The target is a bacterial CoA-binding domain-containing protein.

Target sequence: MLNIQKYTDYRKLLQGITTIAIVGLSPKEARPSNMVARYLMEAGYRILPVNPGQSTILGLKCYPRLTEIAEQVDVVTIFRRSEEVYPIAEDAVRIGAKAIWMQQGIVHPEAALFAEKHGLEVIMDRCIKVEHMRIVATL

Starting nanobody (VHH), numbered sequentially along the chain: QLQLVESGGGLVQAGGSMRLSCAASGSISSYIMGWHRQAPGKQRELVAAIFGGSTYYDDSVKGRFTISRDNTKNTVYLQMNSLKVEDTAVYYCARSTWSGGELKAYWGQGTQVTVSS

This is the structural model for those sequences.
Amino acid sequence: MLNIQKYTDYRKLLQGITTIAIVGLSPKEARPSNMVARYLMEAGYRILPVNPGQSTILGLKCYPRLTEIAEQVDVVTIFRRSEEVYPIAEDAVRIGAKAIWMQQGIVHPEAALFAEKHGLEVIMDRCIKVEHMRIVATL
Amino acid sequence: QLQLVESGGGLVQAGGSMRLSCAASGSISSYIMGWHRQAPGKQRELVAAIFGGSTYYDDSVKGRFTISRDNTKNTVYLQMNSLKVEDTAVYYCARSTWSGGELKAYWGQGTQVTVSS
């Protein structure tokens, strides 16, 4: 079982995408998921919140599940406990996402292998905001 | 042509403090602003960055260095406390953008920071 993070994949992935679904996006401004969403919106990405308990987050339509999003999703960013990741990876494959991105502290090697087998890039245990800022700042 | 001018460097004893400034000839408010450093014989490395309300710090400087900005003066600062000999380097300011897929960075000329024991 491999947990491989490829440097060139981060830069290439972030340059080639426009739309990011955020599973587990909280409406609370102090939560990491909300801070990350606000960062990515300011950076120019289109954000699609996914949270079954909310209808609107950050002034955006919030979807109760990933599979209800009808437009193309490039990256599925995951703010859920590691044991909850596998079904989210299945949905990301089903909707044709290019990548799944598990935030800091979230690791699921079996979900990663499944997604990679279906052609998705997989990032685990990394904050997309931190990596984006680091890549752009070092150009 | 955007210009970035660093100032505030010099000689300081270990344990001391220093504040670097980076004055931009144009707006900084929509850009990622960063401080980098290059020690002799080493690759340039990112030290800190700021964008909107978010900051980034390299692990080697966390808790000692603080990046901030003043958008009305188009100036970015690096407050460096508890300086170590290992912080000796040329410090560079950079303005970077990713918006709309455009990749562009502007660099300053650098300011020397020397930390003596």

All structures and binding outcomes here are computational predictions, and none has been measured.

## Round 1: W98L

W98L, in the binder's CDR3, raises predicted affinity and is kept in the working design. Tryptophan lies against target L14, Q15, H132, I135 and V136, whereas leucine retains only L14, Q15 and V136. The smaller hydrophobic side chain may fit more easily, although the contacts alone do not explain the gain.

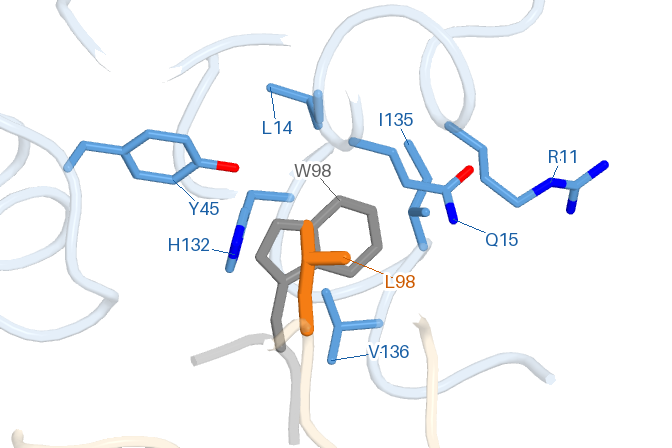
W98L beside target L14, Q15 and V136, with the old side chain gray, the new one orange and target residues blue. These views use one predicted model apiece and draw its polar contacts as dashes; some don't hold up in repeat predictions, and the text doesn't count them.

## Round 2: G100R

With G100R in CDR3, the design ranks lower and is set aside. Glycine has no stable contact, while arginine hydrogen-bonds to the target's I17 backbone and rests on Y45. Other contacts also form, but binder I32, A49 and F51 lose target A137, M133 and A43, respectively, which may outweigh the gains.

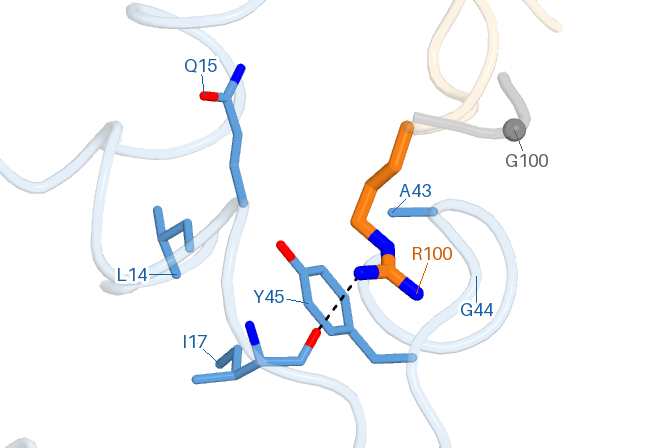
G100R near target I17 and Y45, with the old binder overlaid on the new pose.

## Round 3: G101Y

The CDR3 mutation G101Y makes predicted affinity fall sharply and is discarded. Glycine's backbone hydrogen bond to target Q15 disappears, tyrosine finds no lasting partner, and binder L103 leaves target V136. The loop may need a backbone shape that glycine adopts more readily.

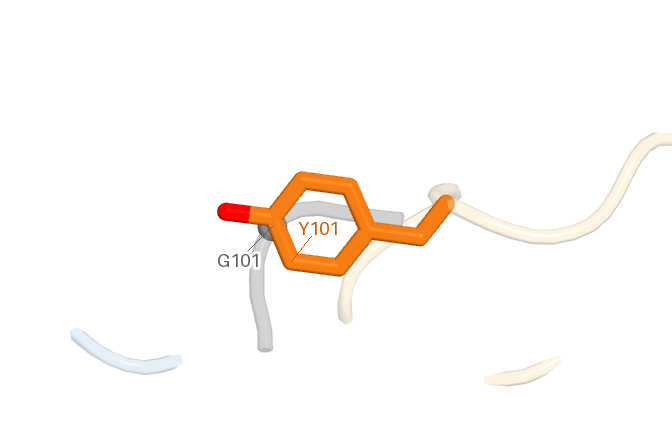
G101Y, with the old binder overlaid on the new pose and no target residue close enough to draw.

## Round 4: F51N

F51N, in CDR2, ranks higher and joins the working design. Phenylalanine sits against target Y39, E42 and A43. In a shifted pose, asparagine meets target Y39, K129 and M133 and hydrogen-bonds to K129 through both backbone and side chain. Its amide suits a lysine partner, which plausibly explains the gain. Binder L98 also moves onto target Y39 and E42, taking over surface that the ring had covered.

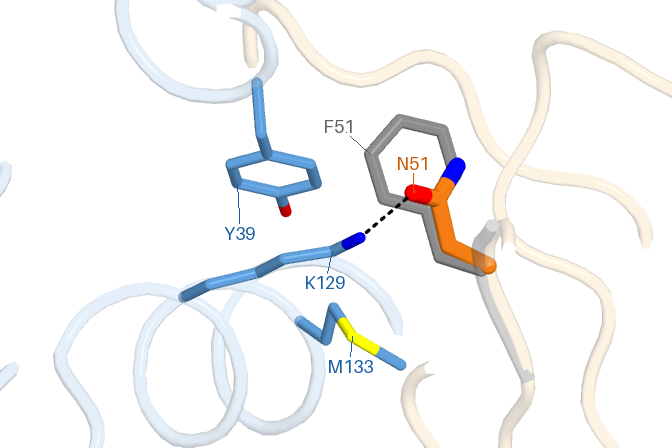
F51N with target Y39, K129 and M133, the old binder overlaid on the new pose.

## Round 5: L98S

After L98S, predicted affinity falls, so leucine stays. Serine touches target V136 but gives up the helical patch of Y39, E42 and A43. It is probably too small and polar to cover that surface, and a hydrogen bond gained between binder Y56 and target R134 does not compensate.

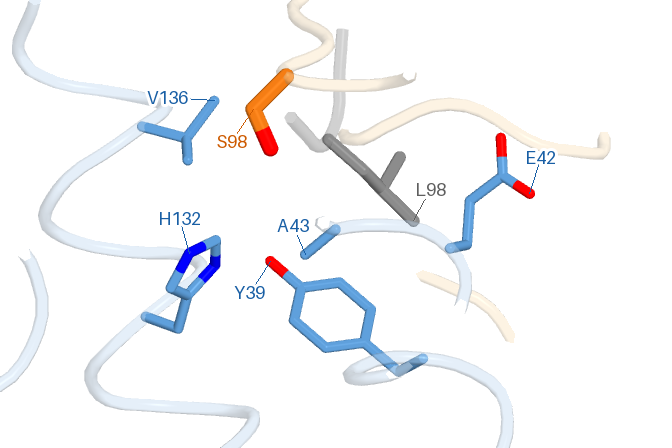
L98S with target Y39, E42, A43 and V136.

## Round 6: N51L

N51L ranks far lower and is dropped. The pose shifts, and leucine settles on target Y39, E42 and A43, as phenylalanine did. Both binder position 51 and binder S54 lose their hydrogen bonds to target K129, suggesting that nonpolar packing is a poor substitute for this polar network.

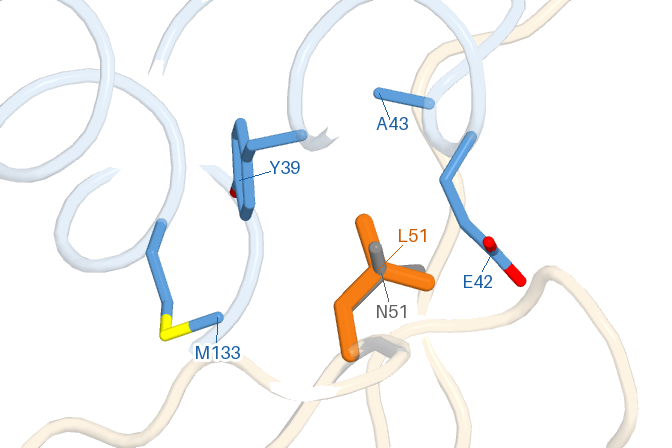
N51L near target Y39, E42 and A43, with the old binder overlaid on the new pose.

## Round 7: S30R, S54D and L98M

Combining S30R in CDR1, S54D in CDR2 and L98M lowers predicted affinity steeply, and none is kept. Binder R30 and D54 form salt bridges with target E42 and K129, respectively. However, binder N51 stops hydrogen-bonding to K129, and methionine trades leucine's patch for target Q15, H132 and V136. These losses may outweigh the charge pairing, but no single mutation can be blamed.

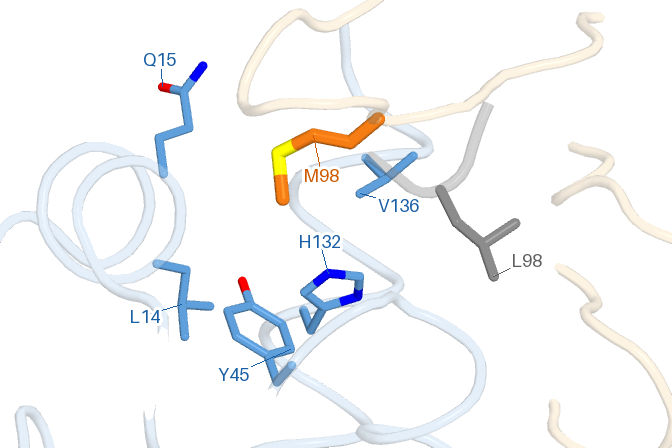
L98M near target Q15, H132 and V136, with the old binder overlaid on the new pose.

## Round 8: G100R

G100R, now in a binder carrying N51, again ranks lower and is left out. Glycine only grazes target L139, and arginine merely brushes target Q15 and A43. The loop may be giving up flexibility for little in return.

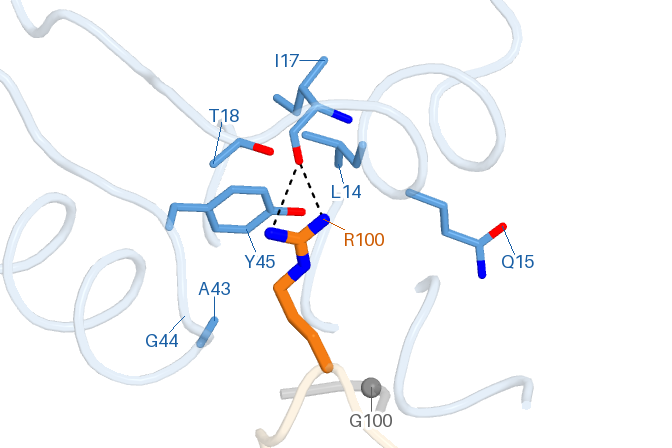
G100R with target Q15, I17, A43 and Y45.

## Round 9: N51P, L98H and S99T

When N51P, L98H and S99T are made together, predicted affinity falls and the working design stands. The binder takes a different pose, with H98 against target Q15 and Y45 and hydrogen-bonded to the backbones of I17 and A43. Binder T99 makes no consistent contact. Proline, which lacks a backbone NH and a polar side chain, keeps only target Y39. Losing the K129 bonds is a plausible cause, though the mutations are not separated.

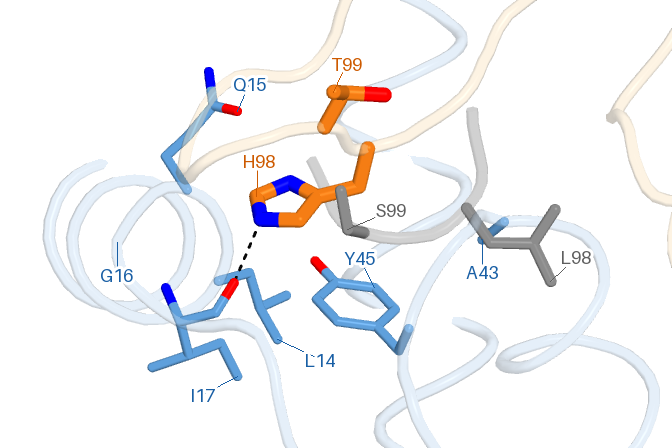
L98H and S99T near target Q15, I17, A43 and Y45, with the old binder overlaid on the new pose.

## Round 10: I50L

The CDR2 mutation I50L ranks lower and is not retained. Either side chain makes only marginal contact with target M133, so the contacts do not explain the result.

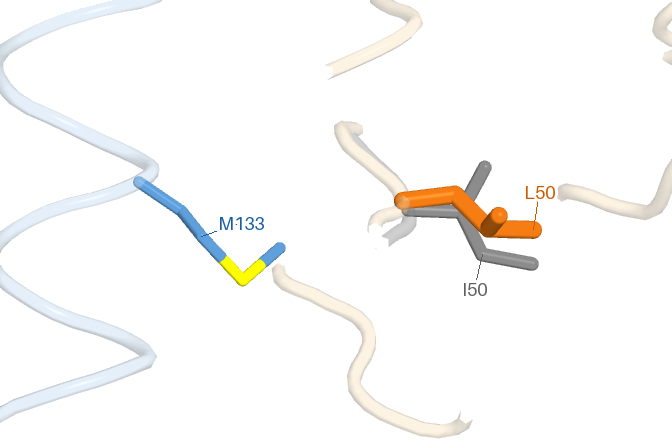
I50L beside target M133.

## Round 11: L98I

L98I leaves predicted affinity essentially unchanged, and leucine remains. Isoleucine covers the same target residues, Y39, E42 and A43, suggesting that this patch accepts either branching of a medium-sized aliphatic side chain.

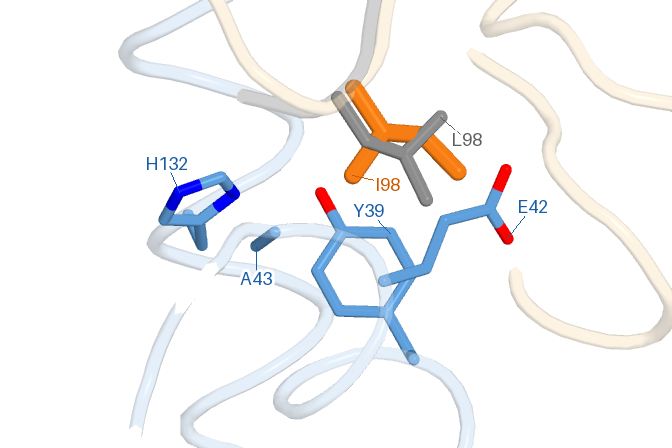
L98I with target Y39, E42 and A43.

## Round 12: S99L

With S99L in CDR3, the design ranks much lower and is rejected. Serine scarcely reaches target A43, whereas leucine lies on target G44 and Y45 in a shifted pose. Binder I32 exchanges target M133 for H132, and framework L46 loses target R134 and T138. The new packing seems to come at the expense of the hold on the target's C-terminal helix.

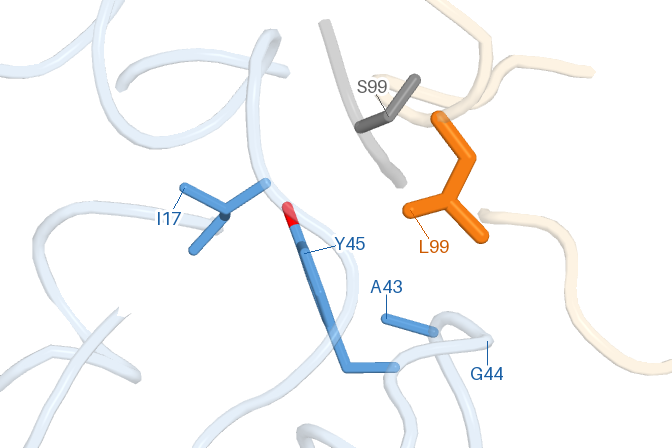
S99L near target A43, G44 and Y45, with the old binder overlaid on the new pose.

## Round 13: I32V, G100R and L103T

I32V in CDR1, together with G100R and L103T in CDR3, raises predicted affinity, and all three enter the working design. Arginine now hydrogen-bonds to the backbones of target Q15 and I17 and lies along A43, G44 and Y45, an arrangement suited to a long side chain tipped with donors. Binder V32 keeps target M133 and V136, binder S96 gains V136, and position 103 still has no stable contact. Because G100R alone ranks lower, one or both companion mutations probably help it settle, but their contributions are not isolated.

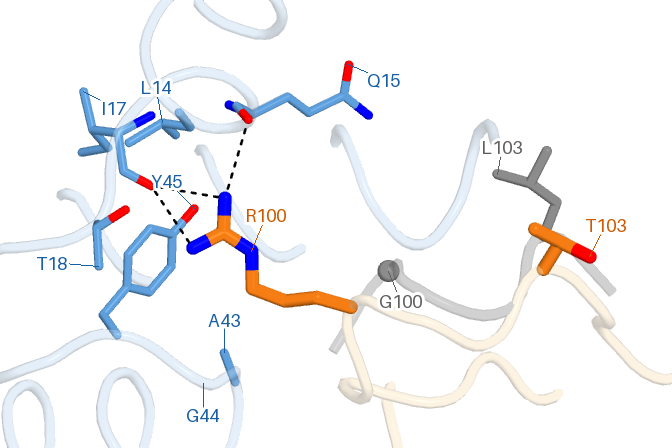
G100R and L103T with target Q15, I17, A43, G44 and Y45.

## Round 14: N51S, S54R and T55N

The CDR2 set N51S, S54R and T55N ranks far lower and is discarded. No reliable pose emerges, so the new contacts are unknown. The set replaces both binder residues that hydrogen-bond to target K129 and may put a positive charge beside that lysine, either of which could contribute.

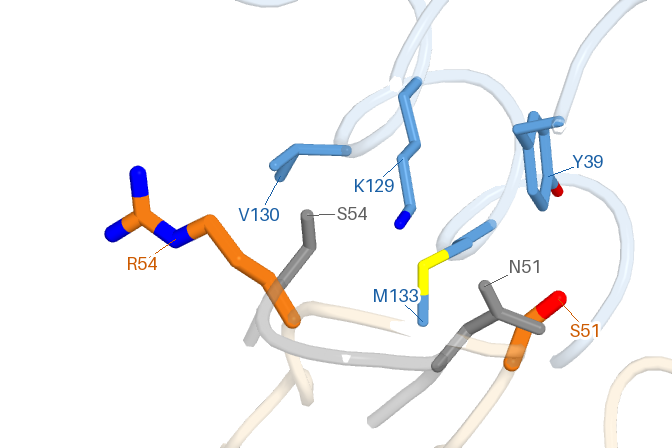
N51S and S54R with target Y39, K129, V130 and M133.

## Round 15: N51L

On repeating N51L in the updated working design, predicted affinity falls, and asparagine is retained. Leucine again moves onto target Y39, E42 and A43 and forfeits the K129 bonds. In the shifted pose, binder S30 gains a hydrogen bond to the target's E42 backbone, but binder V32 and S54 lose target M133. This supports a preference for the amide at position 51.

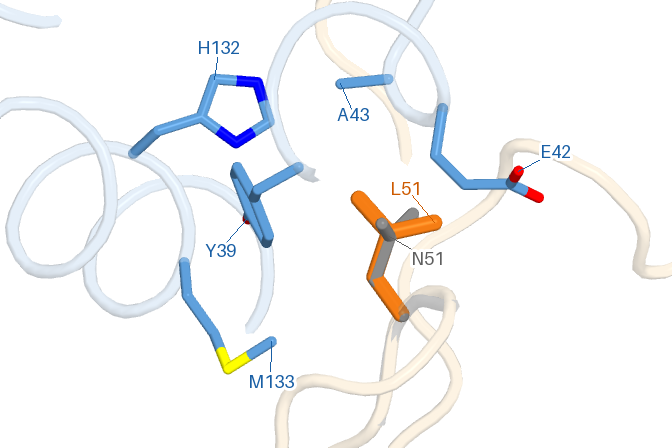
N51L near target Y39, E42, A43 and M133, with the old binder overlaid on the new pose.

## Round 16: V32F

V32F brings a large fall in predicted affinity and is not adopted. Valine fits against target M133 and V136, whereas the phenylalanine variant cannot be placed with confidence. Since both isoleucine and valine are accommodated, the ring is probably too bulky.

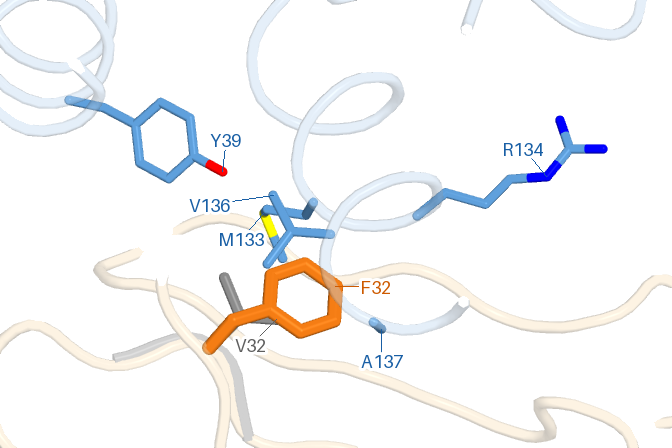
V32F near target M133, V136 and A137, with the variant overlaid on the earlier design's pose.

## What the predictions favor

The best design carries I32V, F51N, W98L, G100R and L103T. It ranks far higher than the starting nanobody, and its interface is predicted with confidence.

Final sequence: QLQLVESGGGLVQAGGSMRLSCAASGSISSYVMGWHRQAPGKQRELVAAINGGSTYYDDSVKGRFTISRDNTKNTVYLQMNSLKVEDTAVYYCARSTLSRGETKAYWGQGTQVTVSS

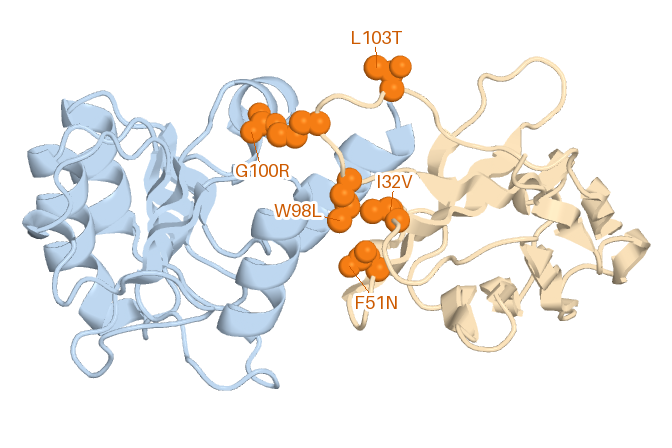
The final complex, with the target pale blue, the binder pale orange and side chains that differ from the start as orange spheres.

The predictions favor a binder that holds the target's C-terminal helix, from K129 to T138, while CDR3 covers the neighboring surface. Binder N51 and S54 supply small, neutral hydrogen-bonding partners for target K129. A compact aliphatic residue at binder position 32 packs on the same helix, alongside L46, Y56 and S96, and binder H36 hydrogen-bonds to the target's A137 backbone. The last four positions are untested by mutation.

Leucine or isoleucine at binder position 98 suits target Y39, E42 and A43. Arginine at binder position 100 can bond to the backbone of target Q15 and I17, but is favored only in combination with V32 and T103.

The predictions disfavor nonpolar residues at binder position 51, serine at 98, leucine at 50 or 99, and aromatic bulk at 32 or 101. They also disfavor new salt bridges or packing that come with the loss of N51's hydrogen bonds to target K129.